# Tuning a minibinder against head decoration protein D

The target is a bacteriophage lambda head decoration protein D from Betaproteobacteria, possibly a single domain of it: MTTALLNGRWAYRSFHHAPIVIVDGQVAGTPELAQPWSPPGVLDATTDAGGRVTGTLTFGPGIALKVDGHVRAASETAPASIELVGAGLGSVNRIKGYFVPGSDHVVGTILCVANDLLKLPNGTVGPFVLHPQKAA

The starting design is an 81-residue minibinder: SDYYFKVSITIIGEKAVFNLLFFNLKDEDEIEDVIDEVKEVFKGKGAFLDFTPGKYGSLQVVAIVPKEYKSALKEVREVFR

Predicted structure:
Amino acid sequence: MTTALLNGRWAYRSFHHAPIVIVDGQVAGTPELAQPWSPPGVLDATTDAGGRVTGTLTFGPGIALKVDGHVRAASETAPASIELVGAGLGSVNRIKGYFVPGSDHVVGTILCVANDLLKLPNGTVGPFVLHPQKAA
Amino acid sequence: SDYYFKVSITIIGEKAVFNLLFFNLKDEDEIEDVIDEVKEVFKGKGAFLDFTPGKYGSLQVVAIVPKEYKSALKEVREVFR
Repeated sequence: MTTALLNGRWAYRSFHHAPIVIVDGQVAGTPELAQPWSPPGVLDATTDAGGRVTGTLTFGPGIALKVDGHVRAASETAPASIELVGAGLGSVNRIKGYFVPGSDHVVGTILCVANDLLKLPNGTVGPFVLHPQKAA
Repeated sequence: SDYYFKVSITIIGEKAVFNLLFFNLKDEDEIEDVIDEVKEVFKGKGAFLDFTPGKYGSLQVVAIVPKEYKSALKEVREVFR
């Protein structure tokens, strides 16, 4: 299996929802609403013959996550997919998405699984979209 | 308990992509009920569905359907309020 599905430069957009705090089955409060995580980002990625993805997701000068994970080929029941970990800036994020059939877009979910340095609650989740940047 | 829900829709080529986020789902039974209801909303629309549970009783849903079914947004808002 050879895949170039997640190679090169990709425009990345996402936002996240503030987590909801639950105490005794009641909403007790919400942390201060986070602004969108960052400006639109750029994923610069390489996918090897075995489907392993490595790369960098950059949101600005000095603001980047190192990306490592896998592309899975499409099957009879599922589109081709990605499952990545993005780590940096004191955070670890799970990125899981699917190539939209008939297009070059990937859509899915980013989930923050660790963020102790930024004092944000773990479990922040939101949608993302990736699409290829045009060749120069 | 009462859950909280948000939805967005993105048109990409000939597809409509729904992102549904649920919070404060109380247990696995309520998660399964929500999953079953999502499957019913998108039944017969040629949908690909993916469900990702998270923390705080959360559930993220990705649904990809042909774009002529973008009107399912109304059903989603009526069903899940």

The site spans several target strands and their neighboring loops, including H17, K96, Y98, V100, V107, T109, V125 and P127. The binder faces it with a four-stranded sheet. All structures and binding outcomes here are computed, not measured.

Mutations are always in the binder, and each mutant is compared with its parent, the best design up to that point.

## 1. What happens when three positions along strand 2 change?

The mutations are K to E at position 15, V to L at 17 and L to Y at 21. K15 rests on the target's V100 and P101, V17 on V100 and V107, and L21 on H17.

The mutant scores below the parent and cannot be placed reliably on the target. A reversed charge and two larger side chains arrive together, so the cause stays open.

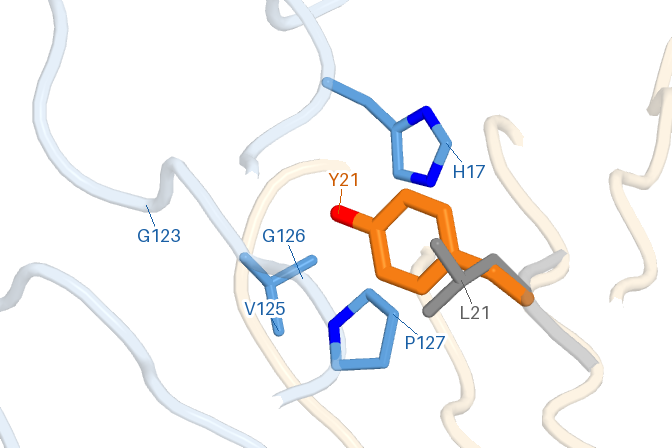
L to Y at position 21, overlaid on the parent's pose near H17 and V125, with the old side chain gray, the new one orange and target residues blue. Here and below, any dashes link polar atoms that lie close in one sampled model; a bond that most other predictions lack is treated as absent in the text.

## 2. Can tryptophan stand in for an aspartate?

This mutant has D to W at position 50, on strand 3. D50 forms a salt bridge with the target's K96, and both hydrogen-bonds to and lies against Y98.

The predicted effect is negative, and no dependable pose emerges. Tryptophan is bulky and uncharged, so it probably cannot replace a small carboxylate that suits both a lysine and a tyrosine hydroxyl.

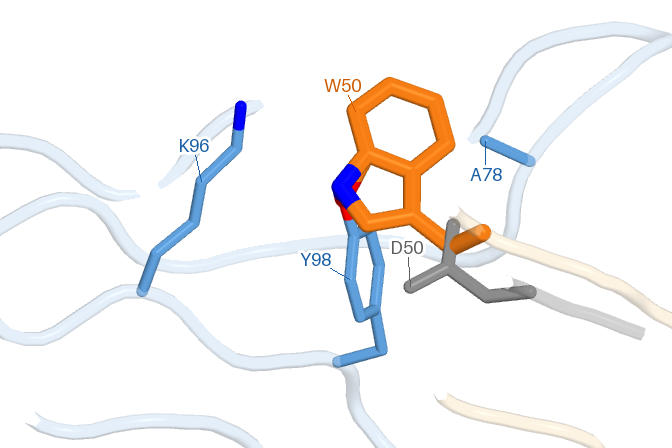
D to W at position 50, beside the target's A78, K96 and Y98.

## 3. How do changes across strands 2 and 4 fare?

Here we have V to M at position 17, F to Y at 23 and Q to V at 60. V17 touches the target's V100 and V107, F23 touches I20 and V125, and Q60 touches T109.

This combination scores below the parent, with an uncertain binding mode. A longer residue at 17, a hydroxyl among hydrophobic neighbors at 23 or a shorter reach at 60 could each contribute.

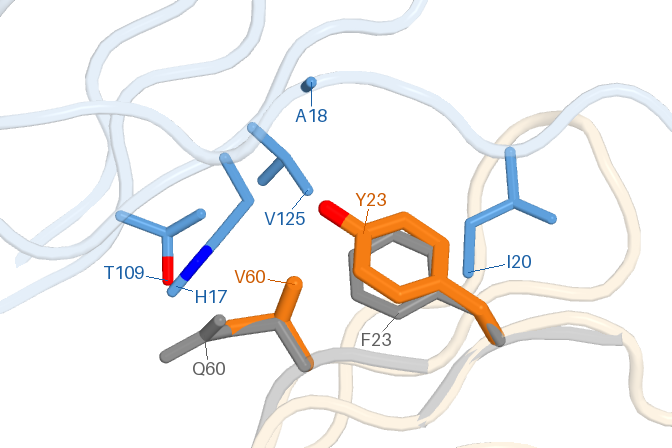
F to Y at position 23 and Q to V at 60, overlaid on the parent's pose near the target's I20, T109 and V125.

## 4. Do two loop residues matter?

The mutations are N to D at position 24 and Y to F at 56. N24 has no lasting contact with the target, while Y56 only grazes P121 and N122.

The predicted effect is neutral, so the parent stays. Neither new residue holds on to the target, which may explain the indifference. Elsewhere, the binder's L21 picks up the target's T109, and F48 picks up T77.

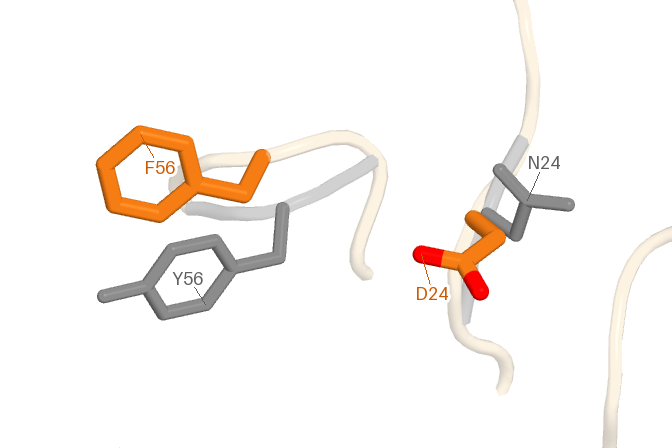
Y to F at position 56 and N to D at 24, with the parent overlaid on the new pose and no target residue near enough to draw.

## 5. What about a ring at 17 and glycine at 52?

This mutant pairs V to Y at position 17 with T to G at 52. V17 sits against the target's V100 and V107, and T52 brushes R94 and K96.

It scores below the parent, and its placement is unresolved. Tyrosine may crowd the valines, or glycine may loosen strand 3 by replacing a good sheet former.

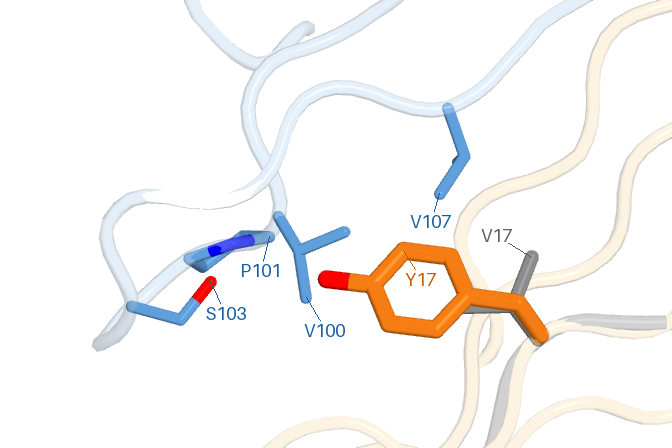
V to Y at position 17, overlaid on the parent's pose near the target's V100 and V107.

## 6. Is there room for a hydroxyl at 48?

The mutations are F to Y at position 48 and Y to M at 56. F48 lies on the target's A78, P79 and Y98, while Y56 skims P121 and N122.

The mutant scores about level with the parent and is not kept. Y48 retains A78 and P79 but trades Y98 for T77, and M56 finds no regular partner. Either ring seems able to cover this target loop.

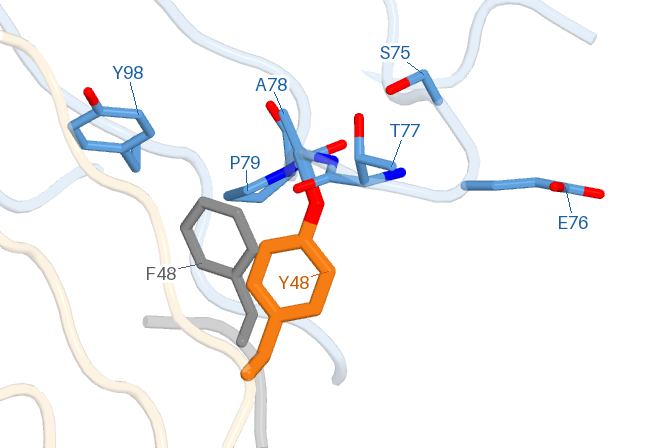
F to Y at position 48, near the target's T77, A78, P79 and Y98.

## 7. What do two tryptophans and an alanine do?

Here the mutations are K to A at position 15 and F to W at both 23 and 48. K15 contacts the target's V100 and P101, F23 contacts I20 and V125, and F48 contacts A78, P79 and Y98.

The predicted effect is negative, leaving no trustworthy pose. The indoles may be too large, or alanine may give up useful packing from lysine's hydrocarbon stem.

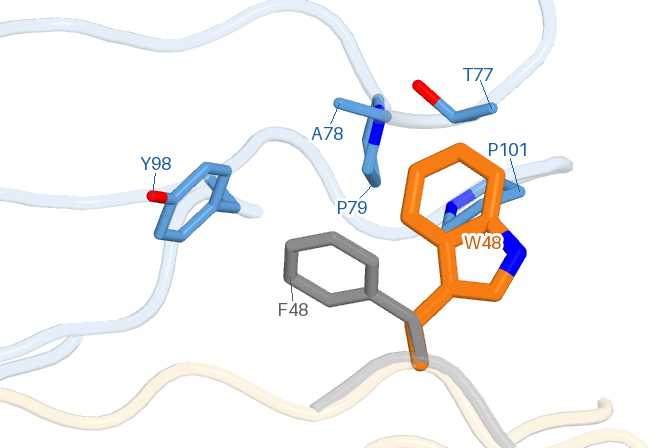
F to W at position 48, overlaid on the parent's pose near the target's A78, P79 and Y98.

## 8. Can bulk move from strand 3 to strand 1?

This mutant carries S to L at position 8, F to A at 48 and P to S at 53. S8 just reaches the target's P127, F48 covers A78, P79 and Y98, and P53 has no stable partner.

It scores below the parent, without a well-defined complex. Removing the ring at 48 is a plausible cause, though the other mutations cannot be excluded.

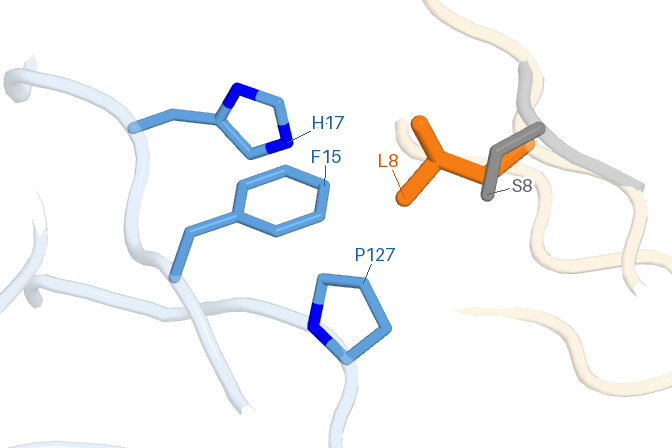
S to L at position 8, overlaid on the parent's pose near the target's F15, H17 and P127.

## 9. Does it matter which positive residue sits at 6?

The only mutation is K to R at position 6, on strand 1, where lysine leans on the target's H17.

There is essentially no predicted effect, and the parent stays. The binder shifts and its S8 settles on the target's P127, but R6 still touches H17. The two long, charged side chains appear interchangeable here.

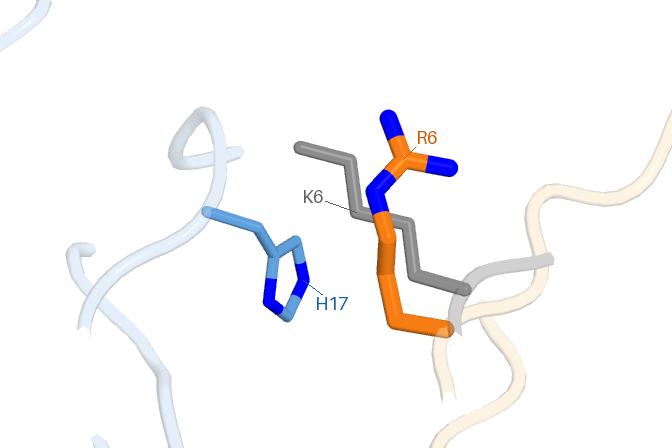
K to R at position 6, next to the target's H17.

## 10. How does tyrosine at 21 fare with a helix mutation?

The mutations are L to Y at position 21 and L to I at 73. L21 touches the target's H17, while L73, in helix 2, makes no consistent target contact.

The predicted effect is positive, and this mutant becomes the parent. The binder repositions, with Y21 on the target's L111 and V125. The binder's S8 now meets P127, N19 meets G108 and T52 meets K96.

A broad ring on hydrophobic residues is an appealing explanation, but I73 could act through the fold despite staying off the interface. Y21 also appeared in mutant 1, which suggests the trouble there involved its companions.

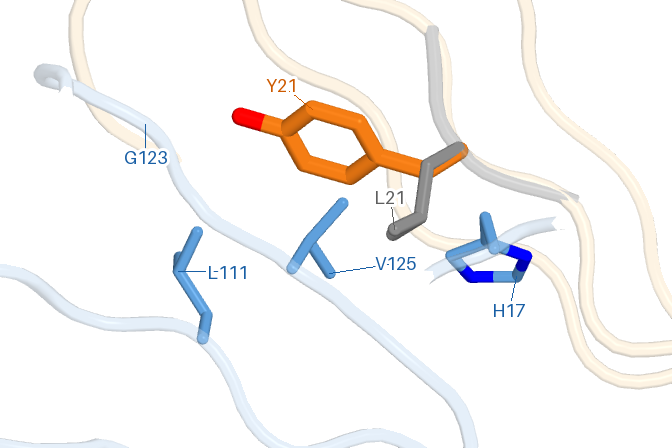
L to Y at position 21, near the target's H17, L111 and V125, with the old binder overlaid on the new pose.

## 11. What comes of new side chains at the margins?

This mutant has V to I at position 7 and K to Y at 55. V7 glances off the target's H17, and K55 has no persistent contact.

It scores on a par with the parent, which is retained. I7 reaches the target's P19 and Y55 lightly touches R94, contacts that are probably too peripheral to matter.

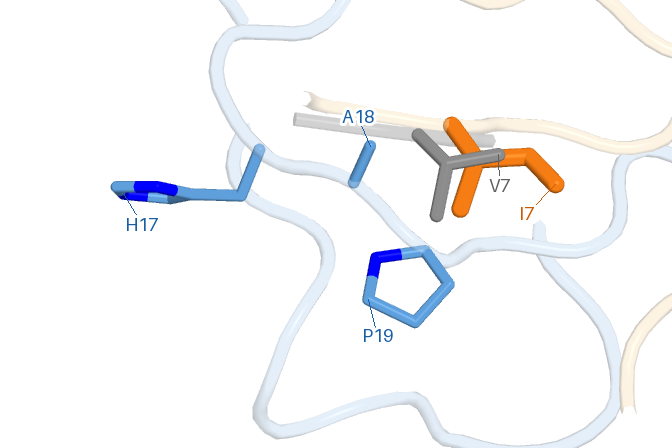
V to I at position 7, near the target's H17, A18 and P19.

## 12. Can position 12 be polar?

The single mutation is I to Q at position 12, on strand 1. I12 nestles against the target's V100, H105 and V107.

The mutant scores below the parent and has no convincing pose. This largely nonpolar patch likely suits isoleucine better than an amide, which pays to shed water and needs hydrogen-bond partners in return.

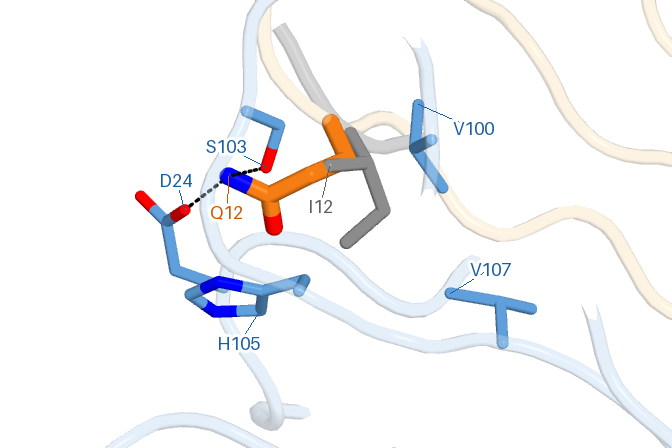
I to Q at position 12, among the target's V100, H105 and V107.

## 13. What about leucine at 7 and glutamate at 64?

The mutations are V to L at position 7 and I to E at 64. V7 has only a slight contact with the target's H17, while I64, on strand 4, rests on Y98.

The predicted effect is strongly negative, and the binder's position becomes uncertain. Burying a charge near the target's Y98 and V100 is the likelier problem, although leucine may contribute.

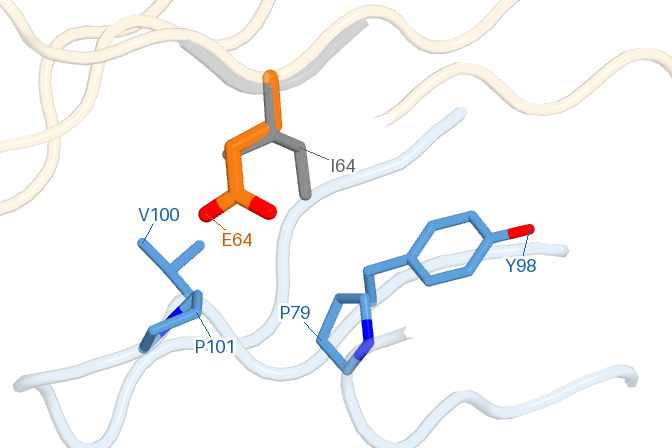
I to E at position 64, overlaid on the parent's pose near the target's P79, Y98 and V100.

## 14. Can an aspartate move from 50 to 15?

This mutant combines K to D at position 15 with D to L at 50. K15 lies along the target's V100 and P101, and D50 pairs with K96 and Y98.

It scores far below the parent, with no reliable docking. Leucine can form neither the salt bridge nor the hydrogen bond, and aspartate lacks lysine's long stem. Either loss could be responsible.

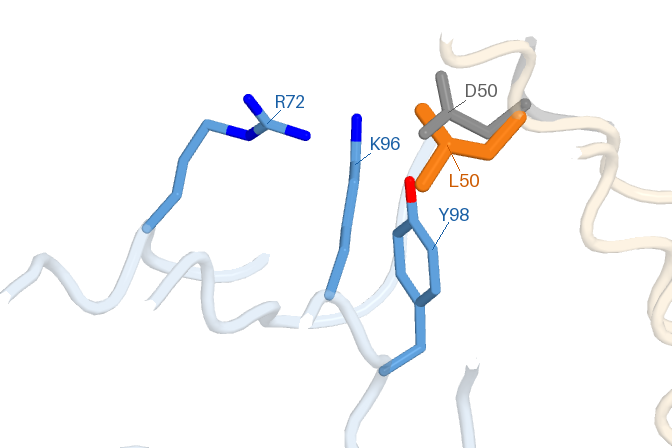
D to L at position 50, overlaid on the parent's pose near the target's R72, K96 and Y98.

## 15. How does an amide at 50 fare alongside two hydrophobic swaps?

The mutations are V to L at position 7, Y to M at 21 and D to Q at 50. V7 brushes the target's H17, Y21 covers L111 and V125, and D50 engages K96 and Y98.

The predicted effect is negative, and the complex is poorly defined. Glutamine can hydrogen-bond but has no charge to offer K96. That may matter, but the mutations at 7 and 21 cloud the picture.

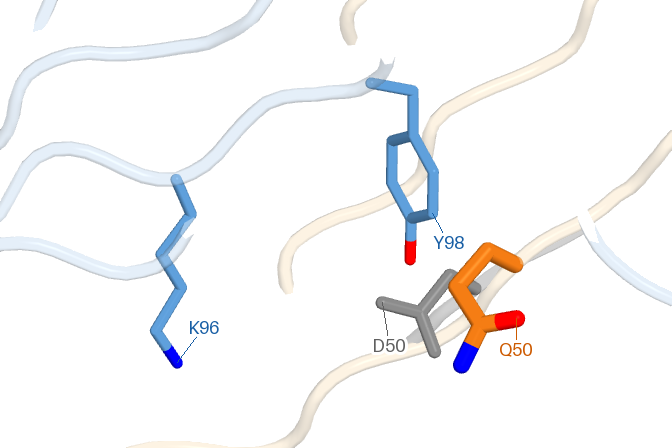
D to Q at position 50, facing the target's K96 and Y98.

## 16. What does one more carbon do at 62?

The sole mutation is V to L at position 62, on strand 4, where valine touches the target's Y98.

This mutant scores far above the parent and takes its place. L62 still contacts Y98, and its longer reach probably fills the space beside that ring more snugly. The binder's Y21 exchanges the target's L111 for T109 and G126, while S8 leaves P127 and N19 leaves G108. These contacts alone do not explain so large a gain.

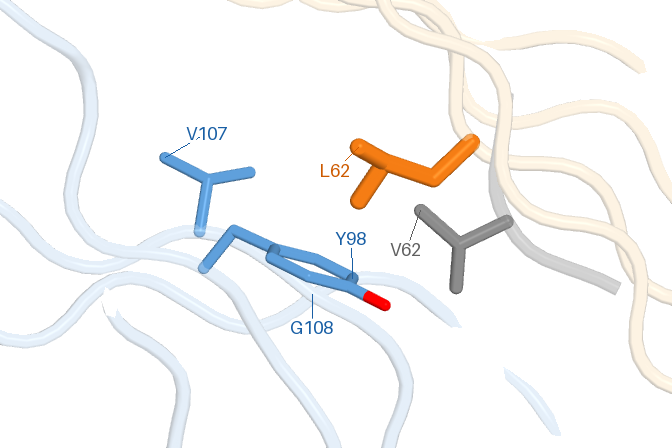
V to L at position 62, near the target's Y98, V107 and G108.

## 17. Do residues without target partners make a difference?

The mutations are D to S at position 2, in a loop, and P to E at 53 and K to A at 55, both on strand 3. None of the old residues stays in contact with the target.

The predicted effect is positive, giving a new parent with a shifted pose. S2 remains free and E53 grazes the target's L111. A55 sits against G123 and forms a backbone-to-backbone hydrogen bond with it. The binder's F51 backbone bonds to K96, D50 nestles against K96, and N19 meets P127. In exchange, I12 leaves the target's V107, and N19 and Y21 let go of T109.

Removing a proline and shortening a lysine may let strand 3 lie closer to the target, but no one mutation can be credited.

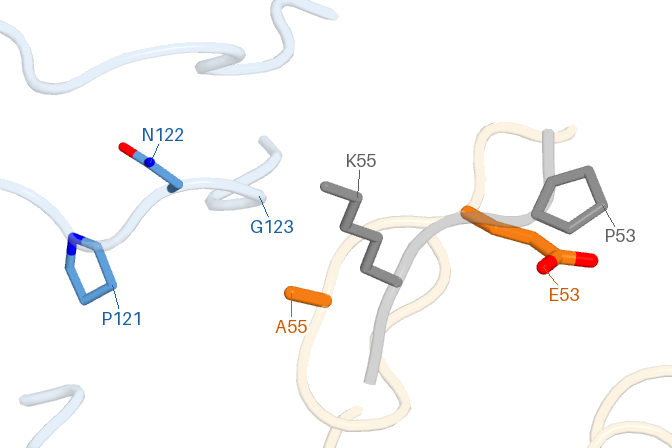
K to A at position 55 and P to E at 53, with the target's P121, N122 and G123.

## 18. What if positions 6 and 50 lose their charges?

This mutant has K to L at position 6 and D to T at 50. K6 no longer has a regular target contact, while D50 retains its salt bridge to the target's K96 and hydrogen bond to Y98.

It scores far below the parent, and no clear pose is found. The lost carboxylate is the main suspect, in line with the other replacements at 50, though L6 is not tested alone.

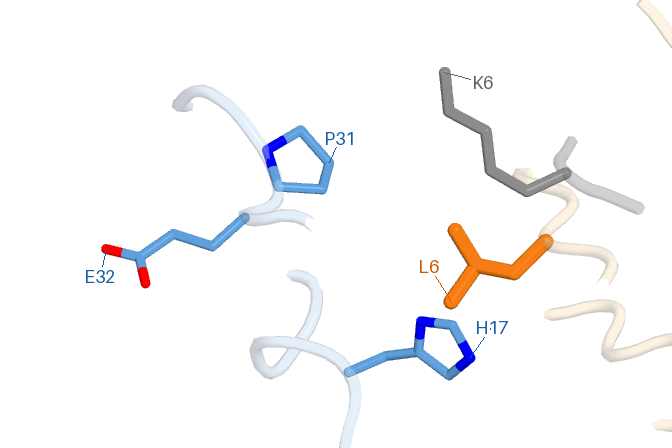
K to L at position 6, near the target's H17, P31 and E32.

## 19. Does a ring suit position 52?

The mutation is T to F at position 52. T52 hydrogen-bonds to the target's K96 and touches T109 and V125.

The predicted effect is negative, so the parent stays. F52 contacts only K96, and the binder shifts. D50 loses its packing on K96, and the backbone bonds from F51 to K96 and from A55 to G123 disappear. New contacts, from the binder's K6 to H17, V17 to V100 and Y21 to T109, evidently do not compensate. The ring probably pushes strand 3 out of its close fit.

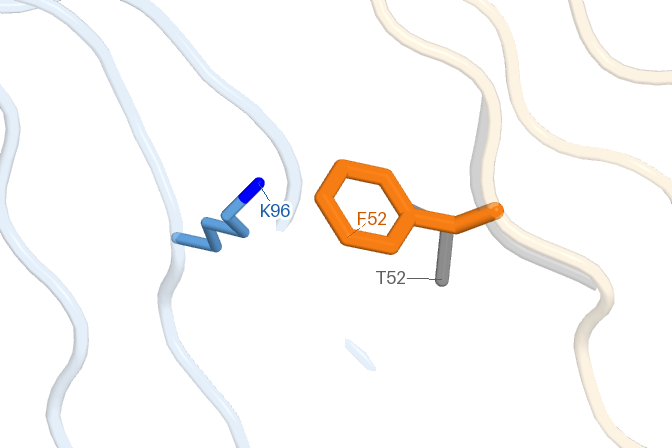
T to F at position 52, beside the target's K96, with the parent overlaid on the new pose.

## What does this target want from a binder?

The best design is mutant 17: SSYYFKVSITIIGEKAVFNLYFFNLKDEDEIEDVIDEVKEVFKGKGAFLDFTEGAYGSLQVLAIVPKEYKSAIKEVREVFR

It carries the mutations from mutants 10, 16 and 17, which leave S2, Y21, E53, A55, L62 and I73. It scores far above the start, and its interface is predicted with confidence.

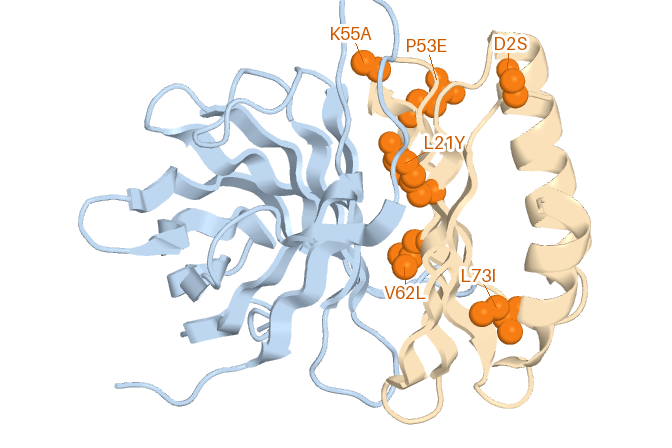
The final complex, with the target pale blue, the binder pale orange and side chains that differ from the start as orange spheres.

The predictions favor well-fitted hydrophobic packing around the target's Y98, V100 and V107. The clearest cases are the binder's L62, on Y98 and V107, and I12, on V100 and H105. With less direct evidence, they favor keeping V17 and I64 against V107, and the long stem of K15 on V100 and P101.

On strand 3, they favor aspartate at 50 for the target's K96 and Y98, threonine at 52, and a backbone close enough to bond with K96 and G123. Phenylalanine or tyrosine at 48 covers A78 and P79. The binder's F23 ends up on the target's I20, V27 and P31, and Y21 on H17, though Y21's partners vary with the pose.

The predictions argue against replacing D50, making position 12 polar or putting a bulky ring at 52. Charge at 64 and larger residues at 17 or 23 also look risky, though they were tried only alongside other mutations.